# Side-chain replacements in a minibinder against bacterial [ribosomal protein bS18]-alanine N-acetyltransferase

Target sequence: MYYEIVPMDRSHIEQIAALERECFSTPWTEQMLSDALFDSQASFIVAEAEDGHILGYAGLHVIVDEGYIDNIAVESDARRHGVASALLDVYCRFGAVNLAFLTLEVRASNQAAMGLYEKYGFQRAGLRPGYYQHPKEDAVIMTRYFNEQEGEQP

Starting minibinder sequence: MELTKEEAKELVRKLAKEHGFTEKELAALEFILAISRYIEGKYTVPIVERLFAKRFKDVIEERARKQ

Folding the sequences together gives this model.
């Protein structure tokens, strides 16, 4: 299946909101996604198939040089086609040049996602007890640091 | 031909000014431009113009309708 990573635009919002409702207990609304189009600190990127079907998306907020990955969501039928990896790779390549770190939260039970993040250099950095609902579950904080510059070390 | 990062930013700024975009809208577009580098691998005039048009098409059309 062919798809491209593209920046979110208005044509994607209805499908992203639907995926949000399927994946999360407190989903982003269409209005919240629309507002994000004009948020100077936010970047949403989308995996879009040739026919316009959205296979997944990711969101990032940047504050100065700190990157906060809001969500990475992939349609269940698309999970084995590397969509999450493709989305994460864009943010990691951006972060390697522009950020001190990327950080995110993930359900403690989500071993597949944690394995993916570890592959991309994220490390377990903390825990937020009872952070998730439906079901109630701890969040693991995972962080990748980019501070070690090639060639020169303190 | 490939644009430098600074040339791409100037093109975005020129397009925004031509359409009366606010500073907030320009800042949002500049951030998206920065991320797009890692999607497209380069900047060209068509890439920057397409990014601008797709992101703000509805805003441009709405402002034209209210004129």
């Amino acid at each position: 299946m062919y798809y491209e990573i593209v920046p979110m635009d208005r044509s994607h919002i209805e499908q992203i909101a639907a995926l949000e409702r399927e994946c999360f207990s407190t989903p982003w609304t269409e209005q919240m996604l629309s507002d994000a189009l004009f948020d100077s600190q936010a970047s949403f990127i989308v995996a879009e198939a040739e026919d316009g079907h959205i296979l997944g998306y990711a969101g990032l907020h940047v504050i100065v040089d700190e990157g906060y990955i809001d969500n990475i969501a992939v349609e269940s039928d698309a999970r084995r086609h590397g969509v999450a990896s493709a989305l994460l790779d864009v943010y990691c390549r951006f972060g390697a040049v522009n950020l001190a770190f990327l950080t995110l939260e993930v359900r403690a039970s989500n071993q597949a996602a944690m394995g993916l993040y570890e592959k991309y250099g994220f490390q377990r950095a903390g825990l937020r007890p009872g952070y998730y609902q439906h079901p109630k579950e701890d969040a693991v904080i995972m962080t990748r640091y980019f501070n070690e510059q090639e060639g020169e070390q303190p | 031909m490939e644009l430098t990062k600074e040339e791409a930013k100037e093109l975005v700024r020129k397009l925004a000014k031509e359409h009366g975009f606010t500073e907030k809208e320009l800042a949002a577009l500049e951030f998206i431009l920065a991320i797009s580098r890692y999607i497209e691998g380069k900047y060209t005039v068509p890439i920057v113009e397409r990014l601008f048009a797709k992101r703000f098409k509805d805003v441009i059309e709405e402002r034209a309708r209210k004129q």

All structures and outcomes described here were predicted computationally, and none was measured.

## Trial 1: F31I/Y38M/R55N

Carrying F31I/Y38M/R55N, the complex was predicted to be less stable than that of the reference (the best design so far, here the starting binder). In the reference, Phe31 of binder helix 2 lay against target residues Ser40 to Ser43, Val62 and Phe94. Binder Tyr38 rested on target Arg93, Phe94 and Val97 and hydrogen-bonded to Asn98 and the Arg93 backbone. Arg55, in binder helix 3, hydrogen-bonded to the backbone of target Met8 and Leu37. The variant could not be placed reliably, so its contacts were unknown. Removing two rings and shortening the arginine may each have contributed.

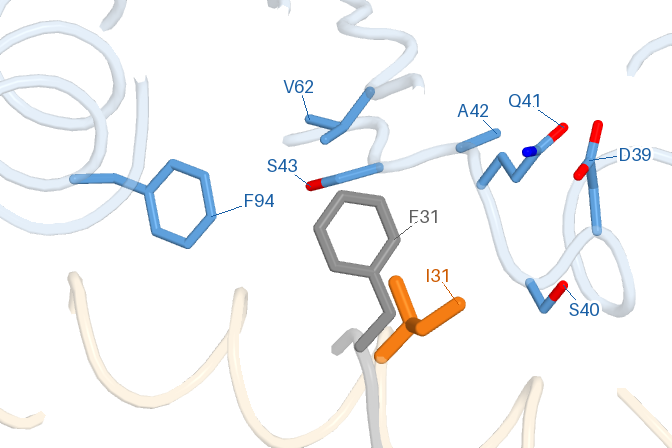
F31I, with the variant laid onto the earlier design's pose, showing the old side chain in gray, the new one in orange and target residues, including Ser40, Ser43, Val62 and Phe94, in blue. Dashes in these pictures mark polar contacts in a single prediction; some don't hold up in repeat predictions, and the text doesn't count them.

## Trial 2: R13K/K24Q/K54R

Introducing R13K/K24Q/K54R left the predicted affinity about the same, and the reference was kept. Binder position 13, in helix 1, had no persistent contact with the target as either residue. Lys24, in binder helix 2, had only grazed target Phe38, whereas Gln24 hydrogen-bonded to its backbone. Arg54, in binder helix 3, preserved the lysine's salt bridge to target Asp9 and also lay against that residue. Binder Phe31 lost contact with target Ser40, and the changes together brought no net gain.

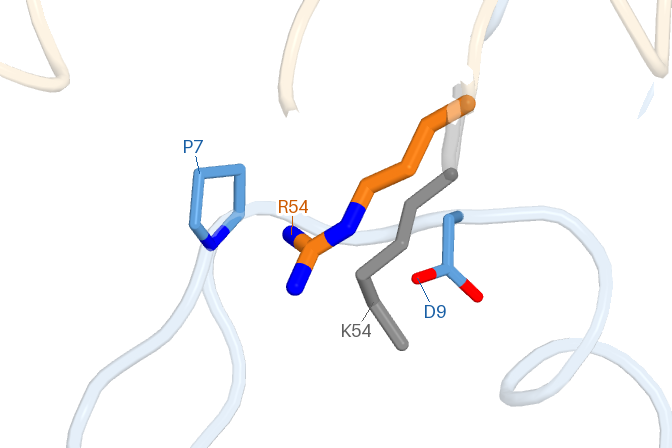
K54R, with target Pro7 and Asp9.

## Trial 3: A27V/F31W/Y38L

Judged against the reference, the A27V/F31W/Y38L variant's predicted hold on the target was looser, and no dependable binding pose emerged. Binder Ala27, in helix 2, had only brushed target Ser40. Tryptophan may have been too large for the site of binder Phe31, and leucine could supply neither the flat ring nor the hydroxyl of binder Tyr38. These possibilities could not be separated.

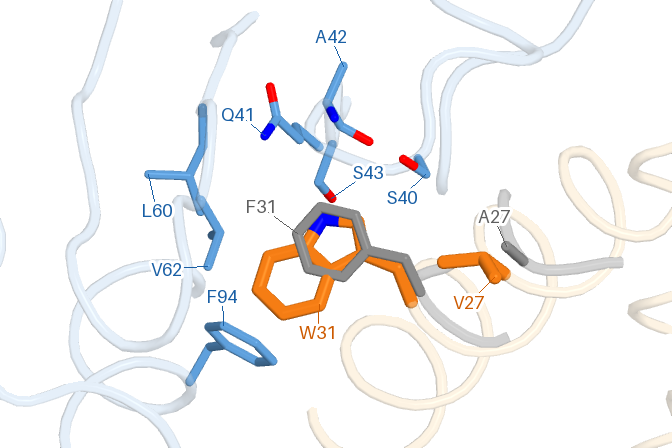
F31W and A27V, with target Ser40 to Ser43, Leu60, Val62 and Phe94.

## Trial 4: F31M/Y38F/K54R

The modeled complex suggested that F31M/Y38F/K54R tightened binding, and this variant became the reference. Binder Met31 kept the contacts with target Ser40, Ser43 and Val62 but gave up Gln41, Ala42 and Phe94. Binder Phe38 lost the hydrogen bond to target Asn98 while retaining the other interactions of the tyrosine, so the hydroxyl appeared dispensable. Binder Arg54 formed salt bridges with target Asp9 and Glu48 and a hydrogen bond to His12. Binder Ile35 also gained contact with target Val90 and Tyr91.

A flexible methionine may have let helix 2 settle against this hydrophobic surface, although no single replacement could be credited.

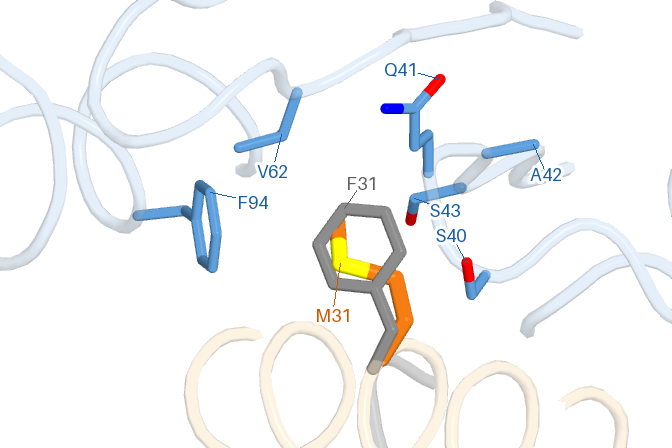
F31M, with target Ser40 to Ser43, Val62 and Phe94.

## Trial 5: A28Y/M31E/I32L

With A28Y/M31E/I32L, the modeled complex appeared far less stable than the reference, and the binder's position was uncertain. All three sites lay in binder helix 2, where Ala28 had touched target Phe38, Met31 had reached Val62 and Ile32 had rested on Pro7. A large ring in place of alanine could have caused crowding, and a carboxylate near Val62 would probably have been costly to strip of water.

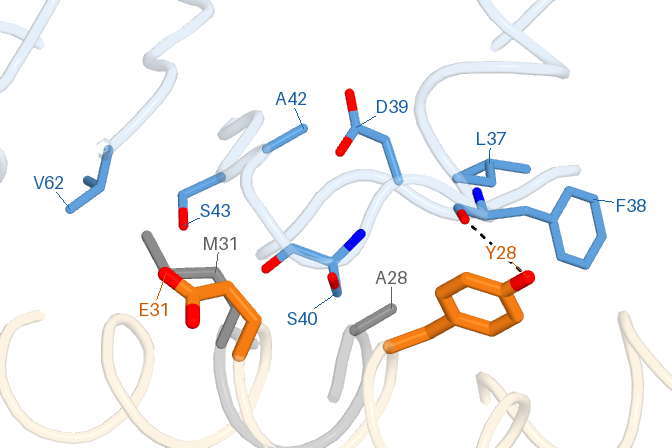
M31E and A28Y, with target Leu37 to Ser40, Ala42, Ser43 and Val62.

## Trial 6: A27L/F38L/D58R

Introducing A27L/F38L/D58R sharply lowered the predicted affinity and left no trustworthy pose. Leucine added bulk at binder position 27, near target Ser40, and replaced the binder ring that had covered target Arg93, Phe94 and Val97. Asp58, in binder helix 3, had lain against target Arg10, so arginine there may have introduced charge repulsion. The share of each replacement was unresolved.

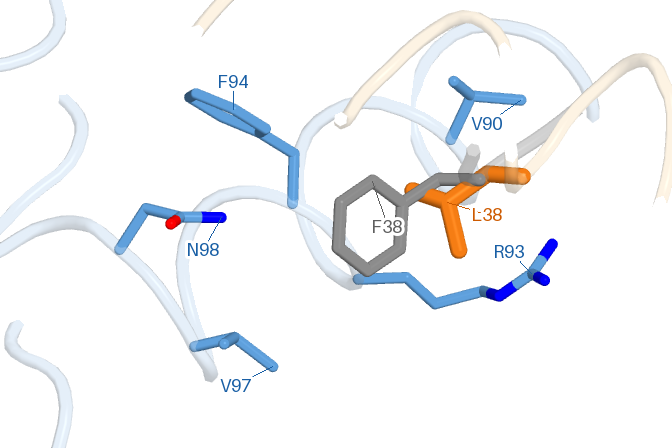
F38L, with target Val90, Arg93, Phe94, Val97 and Asn98.

## Trial 7: F38Q

Relative to the reference, the F38Q variant was predicted to hold the target more loosely. Binder Gln38 kept the backbone hydrogen bond to target Arg93 and still touched Arg93 and Phe94, but it no longer reached Val97. Binder Met31 and Ile35 also lost contact with target Ser40 and Ser43, respectively. This single replacement suggested that a broad aromatic face suited this largely nonpolar patch better than a polar amide.

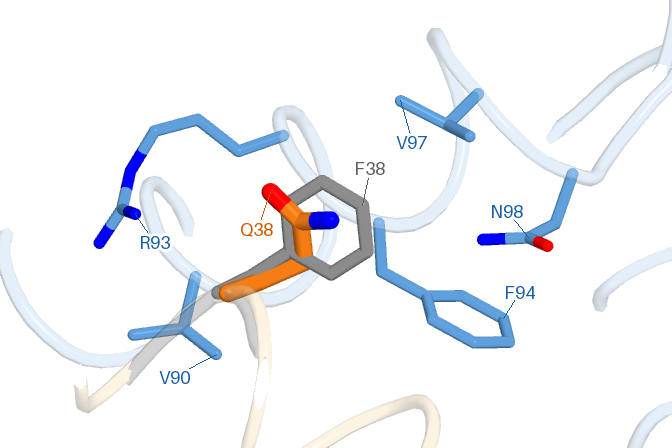
F38Q, with target Val90, Arg93, Phe94, Val97 and Asn98.

## Trial 8: G20N/I32T/R37Y

Modeling suggested that G20N/I32T/R37Y tightened binding greatly, and the variant became the reference. Binder Thr32 rested on target Pro7, as isoleucine had. Neither binder position 20, in a loop, nor position 37, in helix 2, engaged the target consistently before or after replacement. The only other change was that binder Ile35 lost contact with target Ser43. The contacts therefore did not explain the gain; an effect on the binder's own conformation was possible but unproven.

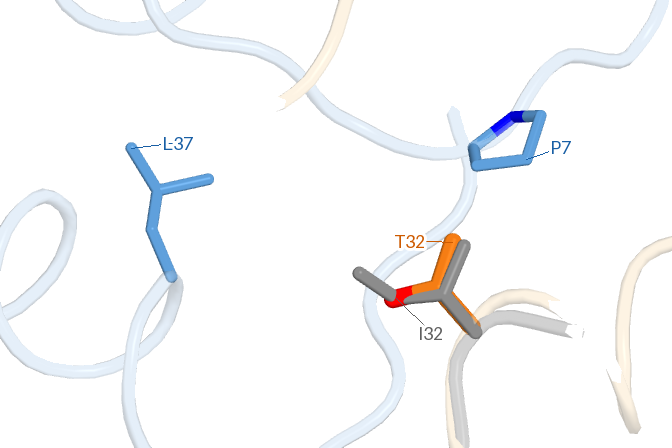
I32T, with target Pro7 and Leu37.

## Trial 9: M31A/I35Q/V59I

Carrying M31A/I35Q/V59I, the complex was predicted to be much less stable than the reference, and its arrangement could not be established. Alanine removed most of the binder side chain that had reached target Ser40, Ser43 and Val62. Glutamine put a polar group where binder Ile35 had met target Val90, Tyr91 and Phe94. Isoleucine slightly enlarged binder Val59, in helix 3 beside target Phe38. Loss of hydrophobic packing along helix 2 was a plausible cause, though not an isolated one.

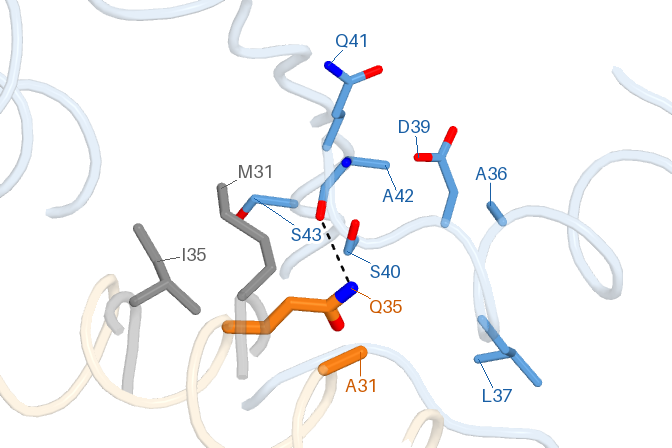
I35Q and M31A, with target Ala36, Leu37 and Asp39 to Ser43.

## Trial 10: K24M/A27T/R55M

Introducing K24M/A27T/R55M lowered the predicted affinity. Binder Met24, like the lysine, scarcely reached target Phe38, while Thr27 made fuller contact with target Ser40 than alanine had. Binder Arg55 had lain on target Leu37 and hydrogen-bonded to its backbone. Met55, whose side chain has no hydrogen-bond donor, only skimmed target Met8, Asp9 and Leu37. Binder Ile35 also exchanged target Val90 for Ser43. The lost hydrogen bond offered a likely, but unconfirmed, explanation.

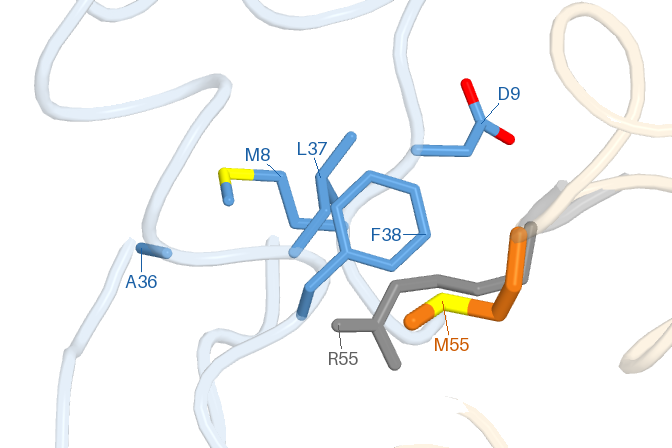
R55M, with target Met8, Asp9 and Ala36 to Phe38.

## Trial 11: I60L

Compared with the reference, the I60L variant's computed hold was neither firmer nor looser, and the replacement was not retained. Position 60, in binder helix 3, made no lasting target contact with either side chain. The result was consistent with an exchange of similar hydrophobic residues outside the interface.

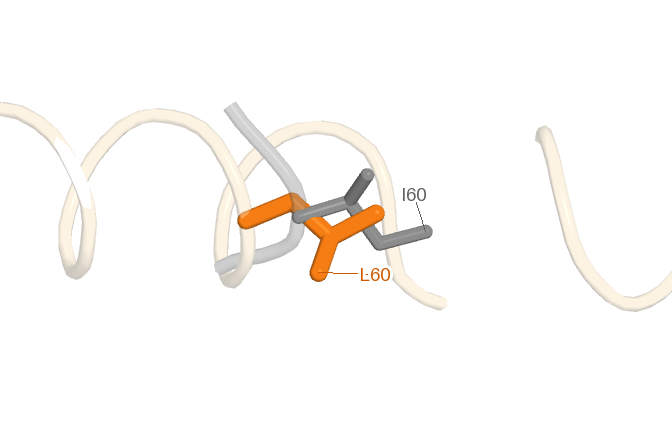
I60L, with no target residue close enough to be drawn.

## Trial 12: A28E

The modeled complex indicated that A28E loosened binding substantially. Binder Ala28 had contacted only target Phe38, whereas Glu28 also pressed against Leu37, Asp39 and Ser40. At the same time, binder Glu25 lost target Phe38, and binder Ile35 shifted from Val90 to Ser43. The longer side chain probably displaced helix 2, and its negative charge near target Asp39 may have added a penalty. Touching more of the target was thus no guarantee of a better fit.

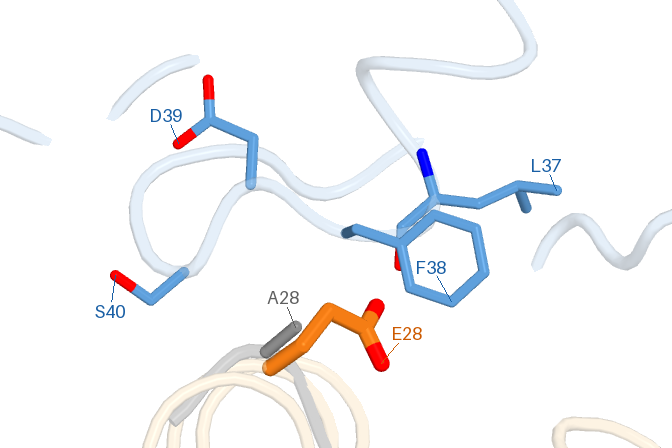
A28E, with target Leu37, Phe38, Asp39 and Ser40.

## Trial 13: L51F

With L51F, the computed complex appeared less stable than the reference. Leu51, in binder helix 3, had sat against target Pro7, but the phenylalanine made only glancing contact. Binder Ile35 again traded target Val90 for Ser43. The rigid ring apparently fitted this site less well than leucine, despite its larger nonpolar surface.

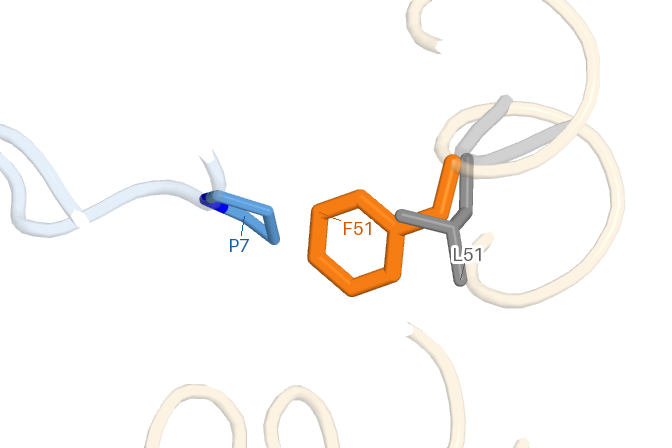
L51F, with target Pro7.

## Trial 14: I39T

Introducing I39T reduced the predicted affinity. Thr39, in binder helix 2, touched the same target residues as isoleucine: Ile5, Val6, Pro7 and Val90. The identity of the partners therefore did not account for the decline. Threonine is smaller and carries a hydroxyl, so it presumably filled this hydrophobic site less completely and was harder to bury.

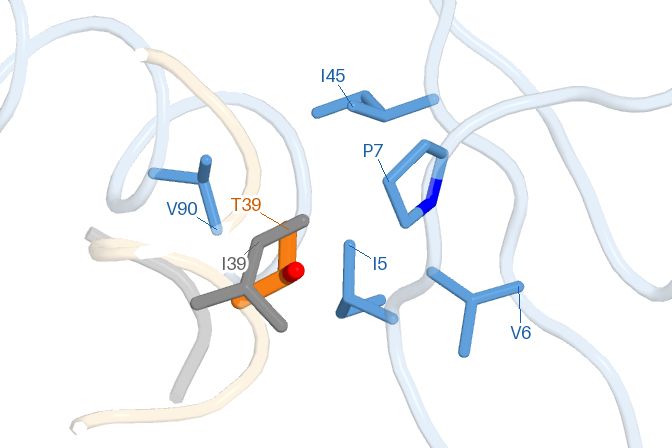
I39T, with target Ile5, Val6, Pro7, Ile45 and Val90.

## Trial 15: A28M/S36I/F38I

Judged against the reference, the A28M/S36I/F38I variant's predicted hold was far looser. Binder Met28 added target Ser40 to its contact with target Phe38. Ile36, in binder helix 2, lay against target Pro7, which serine had hardly reached. Binder Ile38 retained target Arg93 and Phe94 but contacted Val90 instead of Val97. Meanwhile, binder Ile39 and Leu51 both lost Pro7, and binder Glu25 lost target Phe38. The added bulk may have disrupted existing packing, compounding the removal of the aromatic ring.

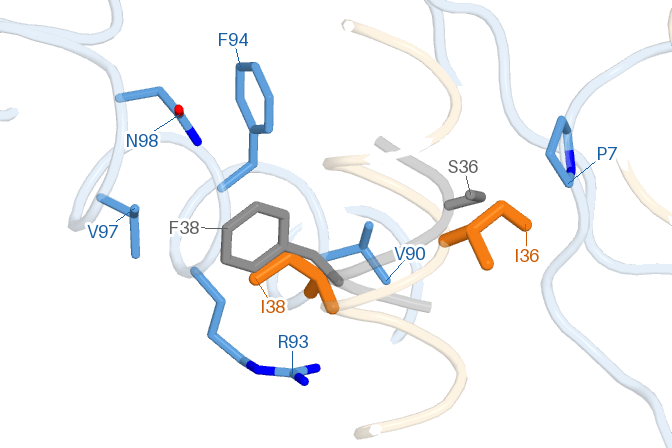
F38I and S36I, with target Pro7, Val90, Arg93, Phe94, Val97 and Asn98.

## Trial 16: K24Q

According to the modeled complex, K24Q tightened binding greatly, and the variant became the reference. Binder Lys24 had made only marginal contact with target Phe38, whereas the glutamine hydrogen-bonded to its backbone, a role well suited to a neutral amide. Binder Asp58 gained a hydrogen bond to the backbone of target Arg10 and moved against Asp9, despite their like charges. Binder Glu25 lost target Phe38, Leu51 lost Pro7, and Arg54 lost its salt bridge to Glu48.

The new hydrogen bonds may have outweighed these losses. K24Q had brought no net gain in trial 2, so its benefit seemed to depend on the rest of the sequence.

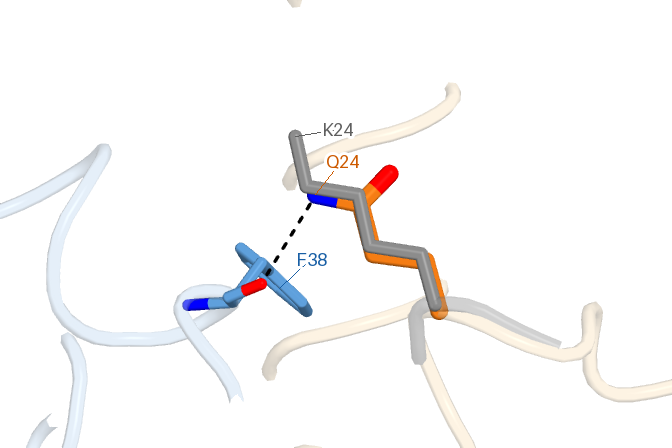
K24Q, with target Phe38.

## Trial 17: K14R

Carrying K14R, the complex was predicted to be less stable than the reference. Neither side chain at this position in binder helix 1 maintained contact with the target. Elsewhere, binder Arg55 came to rest on target Leu37, and binder Asp58 moved away from target Asp9. These indirect changes gave no clear explanation for the decline.

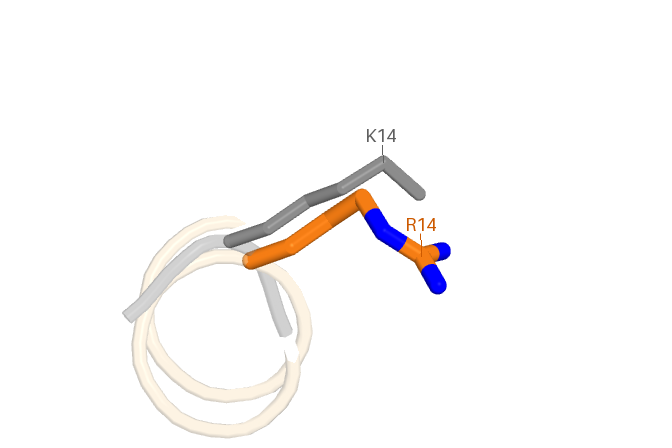
K14R, with no target residue near enough to be drawn.

## Trial 18: A27Y/A28Q/I39K

Introducing A27Y/A28Q/I39K greatly lowered the predicted affinity, and the binder could not be positioned with confidence. Larger residues replaced the binder alanines next to target Ser40 and Phe38, and lysine brought a charge to the hydrophobic site formed by target Ile5, Val6, Pro7 and Val90. The outcome agreed with those of A28E and I39T, although the individual effects were unknown.

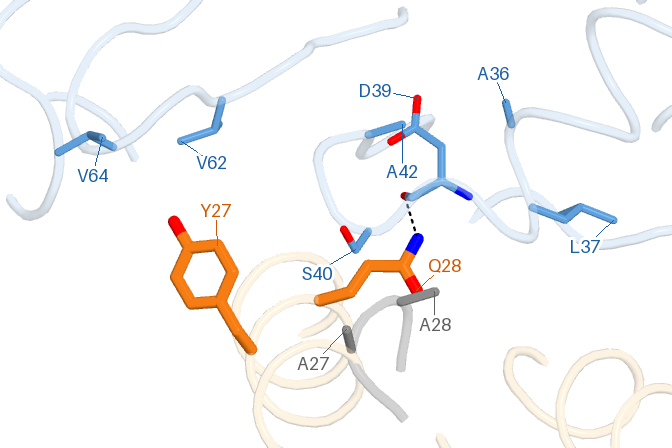
A28Q and A27Y, with target Ala36, Leu37, Asp39, Ser40, Ala42, Val62 and Val64.

## The final design and the target's preferences

The best design came from trial 16 and was predicted to bind far more tightly than the starting binder. It carried G20N/K24Q/F31M/I32T/R37Y/Y38F/K54R.

Final sequence: MELTKEEAKELVRKLAKEHNFTEQELAALEMTLAISYFIEGKYTVPIVERLFARRFKDVIEERARKQ

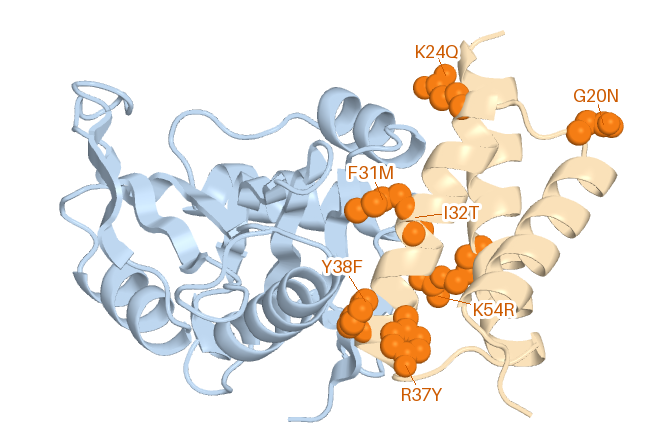
The final complex, with the target in pale blue, the binder in pale orange and side chains that differ from the start as orange spheres.

The predictions favored a largely hydrophobic face on binder helix 2. This comprised an aromatic ring at position 38 over target Arg93, Phe94 and Val97, and isoleucine at position 39 against Ile5 to Pro7 and Val90. Binder Met31 near target Val62, Thr32 on Pro7 and Ile35 against Val90, Tyr91 and Phe94 completed the face, although none was tested alone. Alanine was preferred at binder position 28, beside target Phe38, as every variant with a larger residue there fared far worse.

Around this face, the predictions favored polar residues. Binder Gln24 and Arg55 hydrogen-bonded to the backbone of target Phe38 and Leu37, respectively, and Arg54 paired with target Asp9. In the final model, binder Asp58, Glu61 and Glu62 engaged target Arg10, the glutamates through salt bridges, and binder Arg65 hydrogen-bonded to target Gln31.

The predictions disfavored bulk or charge at binder position 28, loss of the ring at 38, polar residues at 39 and phenylalanine at 51. They also cautioned against assuming that sites outside the interface were neutral, since even K14R weakened predicted binding.